Side-chain edits in a minibinder against the terminase small subunit

The starting design is a helical minibinder of 91 residues that rests its second and third helices against a mostly helical surface of its target, the terminase small subunit. None of these binders has been made or assayed, so all structures and effects on binding are predictions.

Target sequence: MATPAQIAEVRANTQEYVNVAPYTDEYISGLIDSYGITEAEHKIWIAKRNTVANLVDISEGGSSRKNSQLFEAYNKIVASYEDDGTSPSGRRAPRTRAIERA

Starting design: SLKEEIRKVIREVKELLKELKRRIEELARERPEKAKKVKIGRILLEFFEKIHKSLKEDFKEANQEERLMEVFEMLMELKEQIEDLLRLINN

The two are predicted to dock like this:
Amino acid sequence: MATPAQIAEVRANTQEYVNVAPYTDEYISGLIDSYGITEAEHKIWIAKRNTVANLVDISEGGSSRKNSQLFEAYNKIVASYEDDGTSPSGRRAPRTRAIERA
Amino acid sequence: SLKEEIRKVIREVKELLKELKRRIEELARERPEKAKKVKIGRILLEFFEKIHKSLKEDFKEANQEERLMEVFEMLMELKEQIEDLLRLINN
Repeated sequence: MATPAQIAEVRANTQEYVNVAPYTDEYISGLIDSYGITEAEHKIWIAKRNTVANLVDISEGGSSRKNSQLFEAYNKIVASYEDDGTSPSGRRAPRTRAIERA
Repeated sequence: SLKEEIRKVIREVKELLKELKRRIEELARERPEKAKKVKIGRILLEFFEKIHKSLKEDFKEANQEERLMEVFEMLMELKEQIEDLLRLINN
């Protein structure tokens, strides 16, 4: 069971400070218990990015540009967790690319 | 006047951005173990700066009340977001 300090750490690192849906203390505690703090944060940032992607789809005018820039920022944050090795990554399959041939 | 209120918020956001940048760089120097928090802060700072600049340009081009209200509301939202991040960095 996650401690209040662990929940507060996740809230600080994900910018989700208020105990309201969808990021309640109970939800965050469950993520920490299941995946650990770092992967809990990663999953929360992915969810936040998805929410912003939906906002881009329905927004107009200046809001659309702001939401697109926010999506780019959140995408960089999500990527920072993936570059950190928090994903299962040990033996990466080679990406498809042109194989050197004669 | 709405224009005067917008100018006021533009200045307030500018000062908050300066403070946010200072606090993030202070955190980077003094707490290297919090590198993840610093990286996230820098990404968000860059976003806030882009939006502030864009809203300043929108204000200069706005000539209708409806558009001015939209700019004001977006600036107030931006201000709140910067203040929230500052509170977290200070904790």

On binder helix 2, Ile40, Ile43, Leu44 and Phe47 cover a hydrophobic strip that includes target Leu70, Ala73 and Ile77. Binder Glu46 and Glu77 form salt bridges with target Lys76 and Lys66, respectively, and the end of helix 3 lies against Tyr17 in a target loop. Each candidate is compared with the baseline, the best design up to that point.

1. Q: What does p.Leu85Met do on binder helix 3?

A: The modelled interface improves greatly, and the edit joins the baseline. Leucine only grazes target Gln15 and Tyr17, whereas methionine packs against Gln15. Its longer, flexible chain probably reaches this loop more easily.

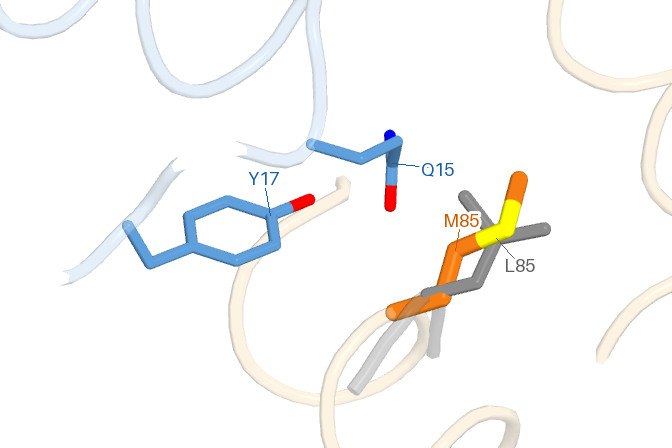
Binder p.Leu85Met beside target Gln15 and Tyr17, with the old side chain gray, the new one orange and target residues blue. Only one of the repeated predictions is pictured each time, with dashes for its possible hydrogen bonds; the description keeps to bonds found in a majority of the models.

2. Q: How does p.Asp58Leu on helix 2 fare?

A: This candidate is expected to be a much weaker binder, so aspartate stays. Its salt bridge to target Arg65 disappears, and leucine finds no lasting partner. Binder Met74 also loses contact with target Lys66. The charge pair may anchor this end of the interface.

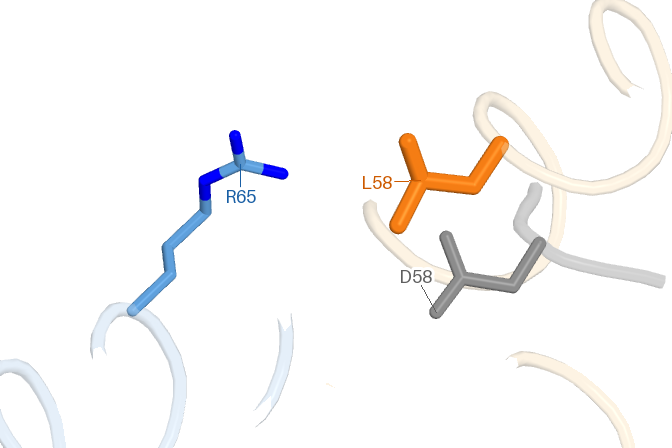
Binder p.Asp58Leu with target Arg65.

3. Q: What follows from p.Leu44Ser on helix 2?

A: The edit is predicted to be severely damaging and is dropped. Leucine rests on target Gln15 and Ile77, and a small polar serine probably cannot fill that space. The candidate cannot be placed reliably on the target, so its new contacts are unknown.

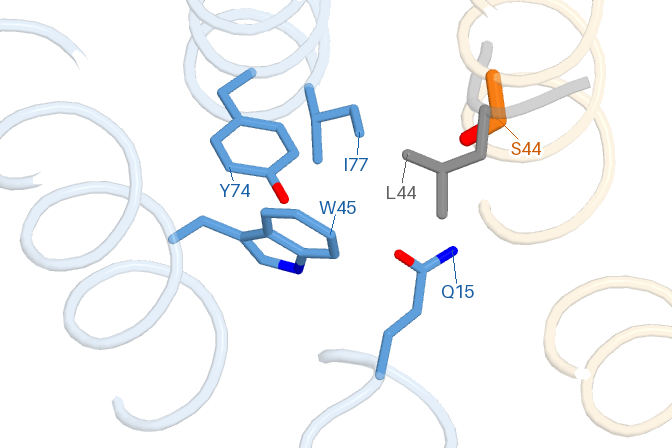
Binder p.Leu44Ser among target Gln15, Trp45, Tyr74 and Ile77.

4. Q: What happens when p.Ile43Asn on helix 2 accompanies p.Glu77Gln on helix 3?

A: The modelled interface deteriorates sharply, and neither edit is kept. In the baseline, binder Ile43 lies against target Ala73, Lys76 and Ile77, while binder Glu77 now only brushes target Lys66. The candidate has no dependable bound arrangement. Lost hydrophobic surface, lost charge or both could be responsible.

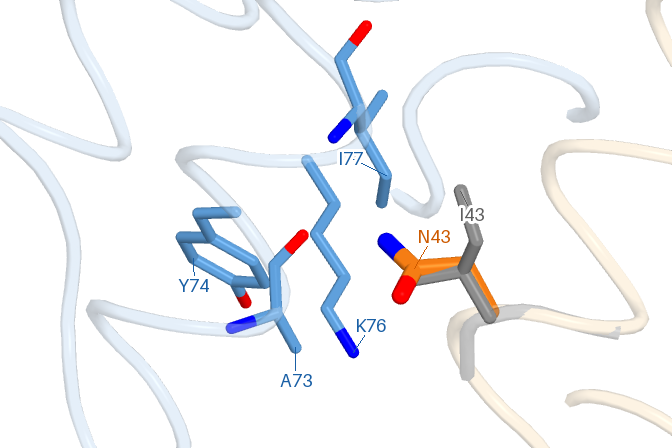
Binder p.Ile43Asn, overlaid on the earlier design's pose, with target Ala73, Tyr74, Lys76 and Ile77.

5. Q: What is the effect of p.Phe47Ile on helix 2?

A: It is predicted to be tolerated without real gain, so phenylalanine stays. Isoleucine keeps contact with target Gln69 and Ala73 but gives up Leu70. Neighbours may compensate: binder Ile51 picks up target Leu70, and binder Ser54 meets target Arg65 and hydrogen-bonds to Gln69.

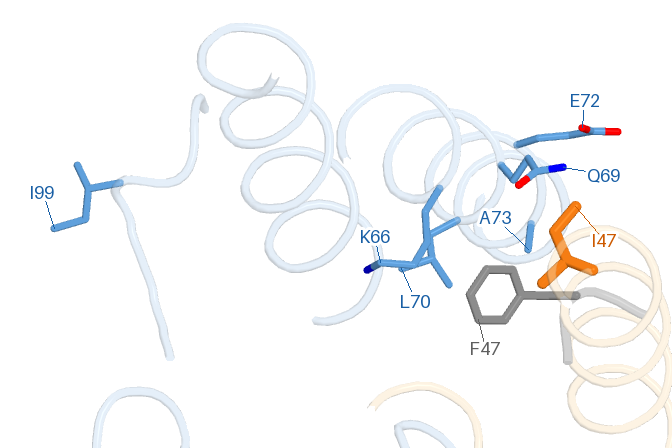
Binder p.Phe47Ile with nearby target residues, including Gln69, Leu70 and Ala73.

6. Q: How does p.Lys36Arg on helix 2 compare?

A: The candidate is expected to be a stronger binder and becomes the baseline. Arginine retains lysine's packing against target Tyr81, adds contact with Asn13 and hydrogen-bonds to Ser80. Its broad guanidinium group seems suited to this partly polar edge.

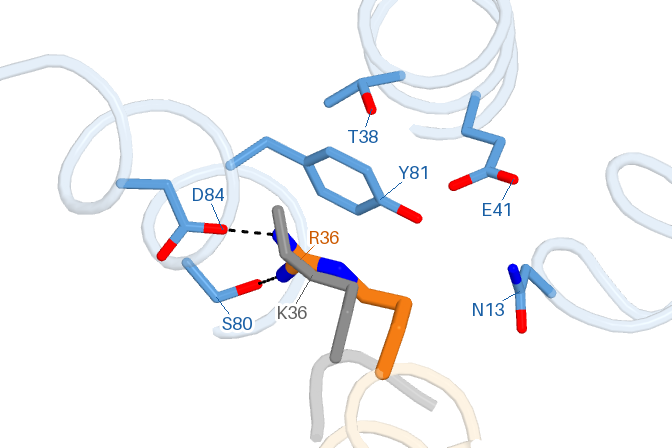
Binder p.Lys36Arg near target Asn13, Ser80, Tyr81 and Asp84.

7. Q: What does p.Arg36Trp do at the same position?

A: The modelled interface deteriorates greatly, and arginine remains. Tryptophan touches target Ser80, Tyr81 and Asp84 and hydrogen-bonds to Tyr81, but loses the Asn13 contact and Ser80 hydrogen bond. Binder Ile40 also leaves target Trp45. A rigid, neutral ring may fit here less well than a flexible, positive chain.

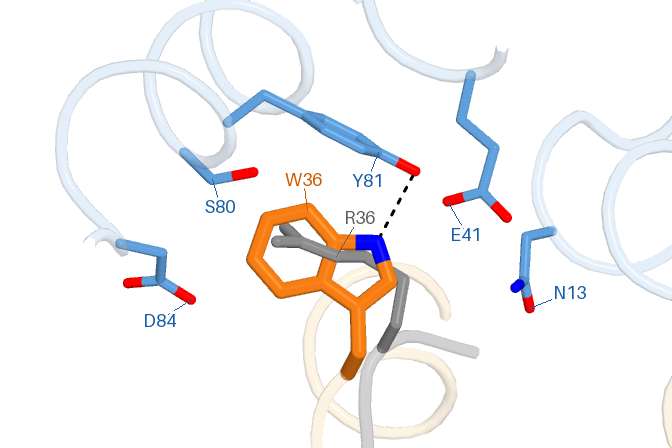
Binder p.Arg36Trp near target Asn13, Ser80, Tyr81 and Asp84.

8. Q: What comes of pairing p.Phe47Tyr on helix 2 with p.Leu88His on helix 3?

A: Together they are predicted to be advantageous, and both are carried forward. Tyrosine covers target Gln69, Leu70 and Ala73 just as phenylalanine does. Histidine keeps the packing against target Tyr17, without leucine's backbone hydrogen bond in this model, and binder Asp84 gains contact with that ring. These small shifts do not clearly explain the gain or assign it to either edit.

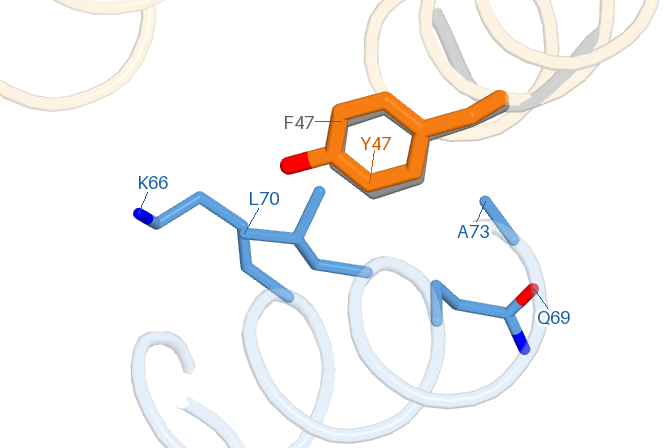
Binder p.Phe47Tyr with target Lys66, Gln69, Leu70 and Ala73.

9. Q: How does p.Met85Thr on helix 3 fare?

A: A weaker binder is expected, so methionine stays. Threonine exchanges packing against target Gln15 for a hydrogen bond, and binder Leu44 loses contact with target Tyr74. The polar bond apparently cannot replace methionine's reach.

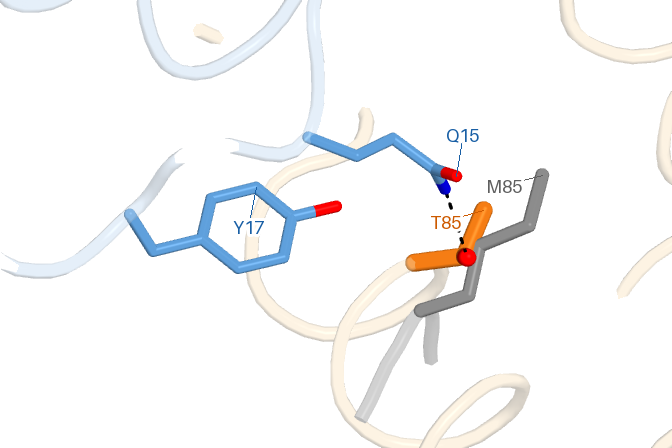
Binder p.Met85Thr beside target Gln15 and Tyr17.

10. Q: What follows from p.Gly41Leu on helix 2?

A: The modelled interface improves, and leucine enters the baseline. Glycine has no persistent target contact, and leucine merely skims target Gln15. Nearby, however, binder Lys37 gains packing against target Ala12 and a backbone hydrogen bond to target Asn13, which binder Ile40 now also touches. Binder Asp84 leaves target Tyr17. The benefit may be indirect, since replacing glycine often steadies a helix.

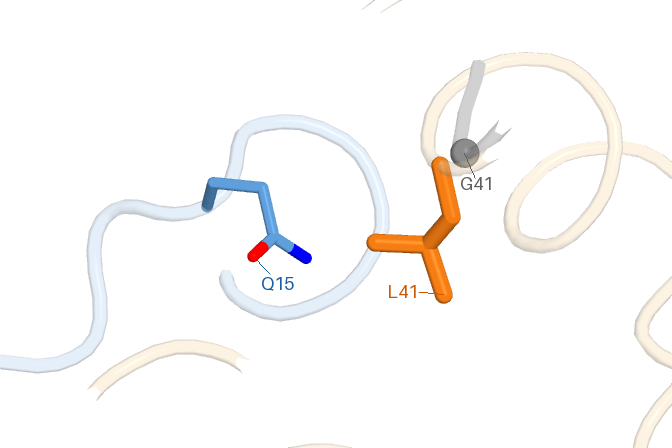
Binder p.Gly41Leu with target Gln15.

11. Q: What is the effect of p.Leu44Pro on helix 2?

A: It is predicted to be highly damaging, and leucine is retained. Leucine contacts target Tyr74 and Ile77, while proline reaches only Ile77. Binder Arg36 and Lys37 also lose contacts around target Ala12 and Asn13. Proline lacks a backbone amide hydrogen and probably distorts the helix.

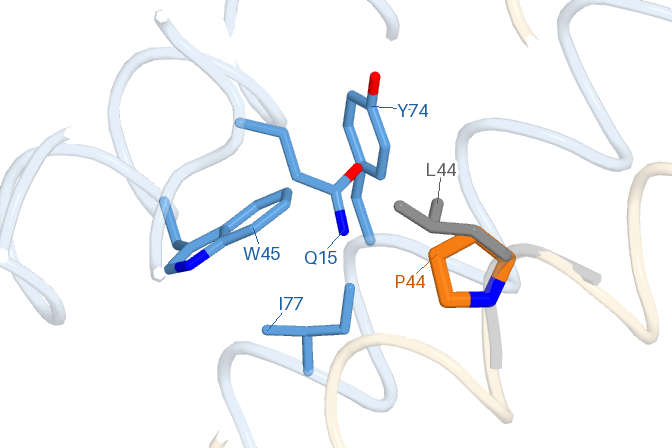
Binder p.Leu44Pro among target Gln15, Trp45, Tyr74 and Ile77.

12. Q: How does p.Ser54Asp on helix 2 compare?

A: Predicted binding is essentially unchanged, and serine stays. Its hydrogen bond to target Arg65 becomes a salt bridge with added packing. Binder Asp58 already pairs with that arginine, so a second acid may add little.

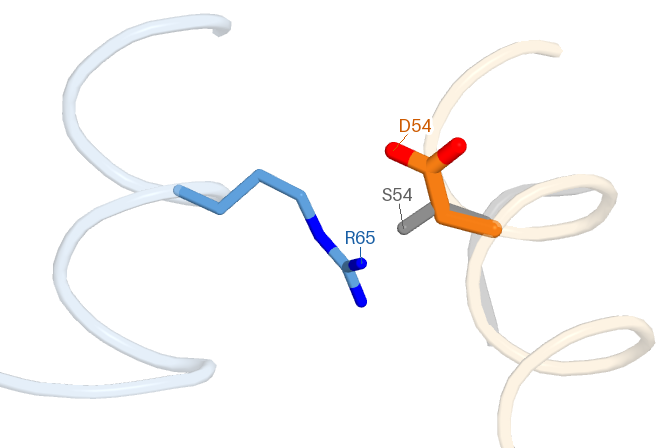
Binder p.Ser54Asp with target Arg65.

13. Q: What happens with p.Ile40Pro on helix 2 plus p.His88Arg on helix 3?

A: This candidate is expected to be a far weaker binder and is set aside. Proline keeps isoleucine's contacts with target Trp45 and Ile77 but loses Asn13 and Tyr81. Arginine still lies against target Tyr17, without the backbone hydrogen bond histidine makes in the current baseline. Binder Arg36 shifts from target Asn13 and Ser80 to Thr38. Helix distortion is plausible, though the two edits' effects cannot be separated.

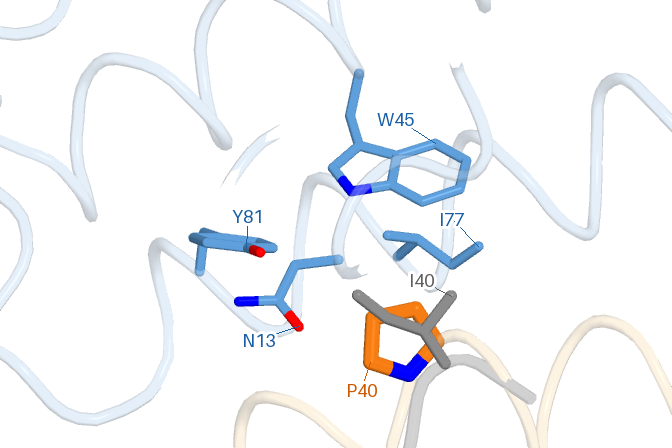
Binder p.Ile40Pro among target Asn13, Trp45, Ile77 and Tyr81.

14. Q: What do p.Ile43Lys and p.Tyr47Leu do together on helix 2?

A: The modelled interface deteriorates steeply, and both are discarded. Lysine keeps contact with target Lys76 and Ile77 but loses Ala73, while leucine retains tyrosine's partners. Elsewhere, hydrogen bonds to target Ser80 and Tyr17 and packing against Tyr74 disappear. A positive charge beside target Lys76 could contribute, as could removing the aromatic ring.

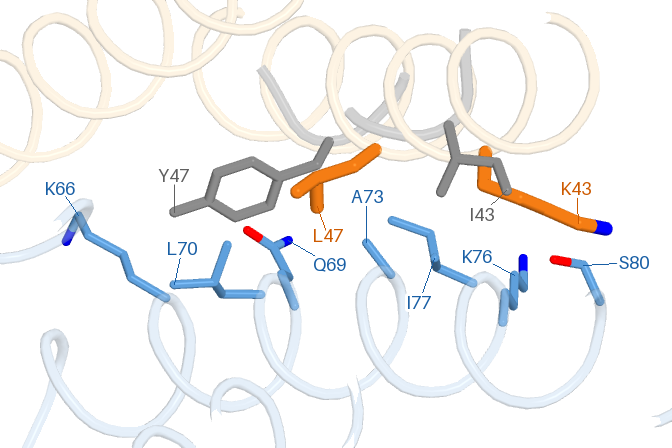
Binder p.Ile43Lys and p.Tyr47Leu with target residues including Gln69, Leu70, Ala73, Lys76 and Ile77.

15. Q: How does p.Ile51Leu on helix 2 fare?

A: The modelled interface is about as good as before, and the baseline stands. Leucine keeps contact with target Lys66 but loses Gln69. Binder Ser54 moves its hydrogen bond from target Arg65 to Gln69, perhaps offsetting that loss.

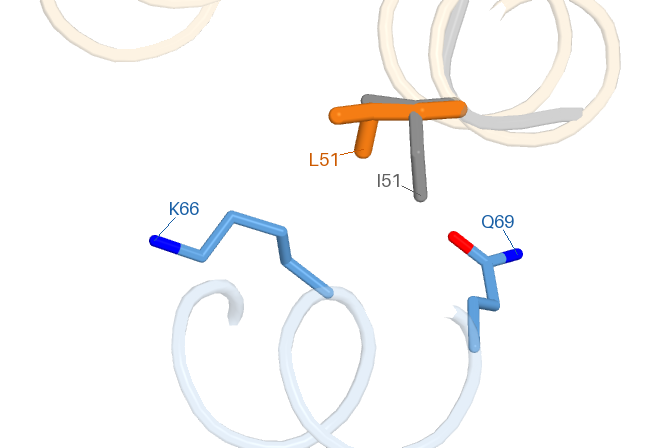
Binder p.Ile51Leu beside target Lys66 and Gln69.

16. Q: What follows from p.Ile43Gln on helix 2?

A: The edit is predicted to be tolerated, with no clear advantage, and is not adopted. Glutamine meets target Ala73, Lys76 and Ile77 as isoleucine does, although binder Ile40 loses target Asn13 and Tyr81. Glutamine's methylene groups may supply enough packing despite its polar tip.

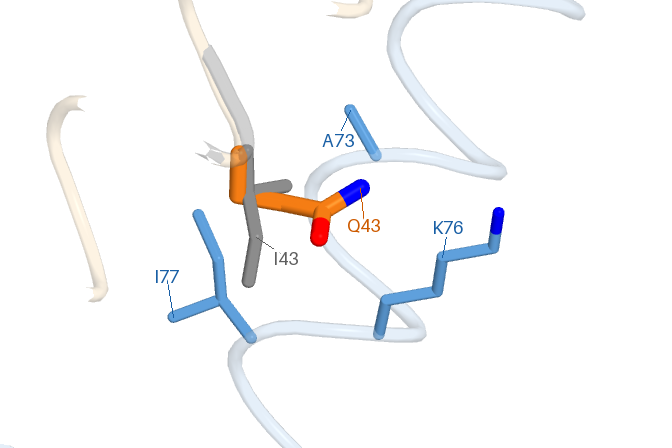
Binder p.Ile43Gln with target Ala73, Lys76 and Ile77.

17. Q: What does p.Leu20Phe do on helix 1?

A: Expected binding stays about level, and leucine remains. Neither side chain makes lasting contact with the target, which probably explains the lack of effect.

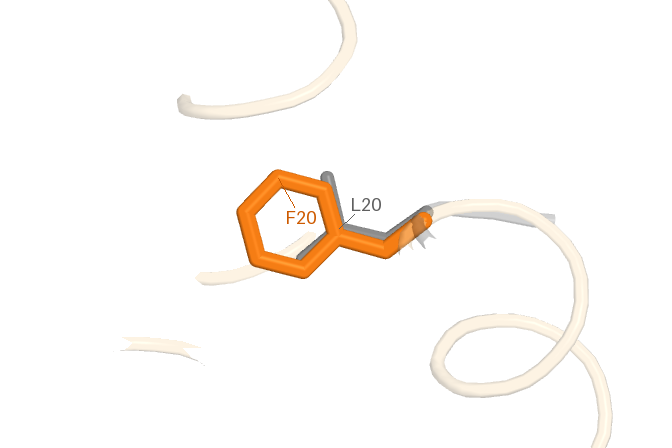
Binder p.Leu20Phe, with no target residue near enough to draw.

18. Q: What is the effect of p.Lys50Asn on helix 2?

A: It is predicted to be neutral, so the baseline is retained. Lysine sits near the like charge of target Lys76, whereas asparagine lightly touches target Gln69. Any relief from repulsion may be offset by binder Ser54 losing its hydrogen bond to target Arg65.

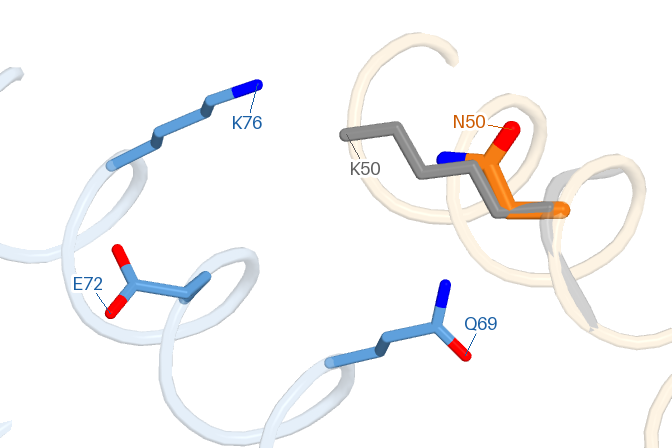
Binder p.Lys50Asn near target Gln69, Glu72 and Lys76.

The best design overall is candidate 10, carrying p.Lys36Arg, p.Gly41Leu, p.Phe47Tyr, p.Leu85Met and p.Leu88His. Its interface is modelled with confidence, and it is expected to be a much stronger binder than the starting design.

Final design: SLKEEIRKVIREVKELLKELKRRIEELARERPEKARKVKILRILLEYFEKIHKSLKEDFKEANQEERLMEVFEMLMELKEQIEDMLRHINN

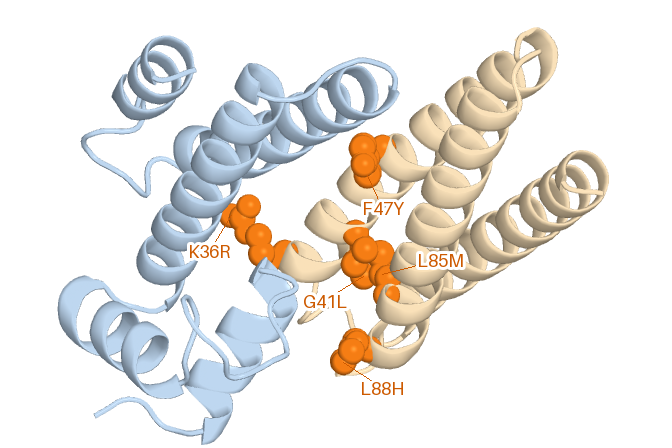
The whole final complex, with the target pale blue, the binder pale orange and side chains that differ from the start as orange spheres.

Against this target, the predictions favor an intact binder helix 2 with a largely hydrophobic face. Binder Ile40 and Leu44 cover target Trp45, Tyr74 and Ile77, and positions 43 and 47 continue the strip across target Ala73 and Leu70. Position 43 accepts isoleucine or glutamine. Position 47 accepts phenylalanine or isoleucine, with tyrosine favored in combination with binder His88, which rests on target Tyr17. Leucine is preferred to glycine at position 41, and methionine to leucine or threonine at 85, although neither is a steady contact in the final model.

Around that strip, the predictions favor complementary charges: binder Arg36 beside target Ser80, Tyr81 and Asp84, and binder Asp58 opposite target Arg65. Binder Glu46 and Glu77 also pair with target Lys76 and Lys66 in the final model. The changes to avoid in the binder are serine or proline at 44, tryptophan at 36, leucine at 58 and threonine at 85. Three combinations are also disfavored, with no single edit isolated as the cause: Asn43 with Gln77, Pro40 with Arg88, and Lys43 with Leu47.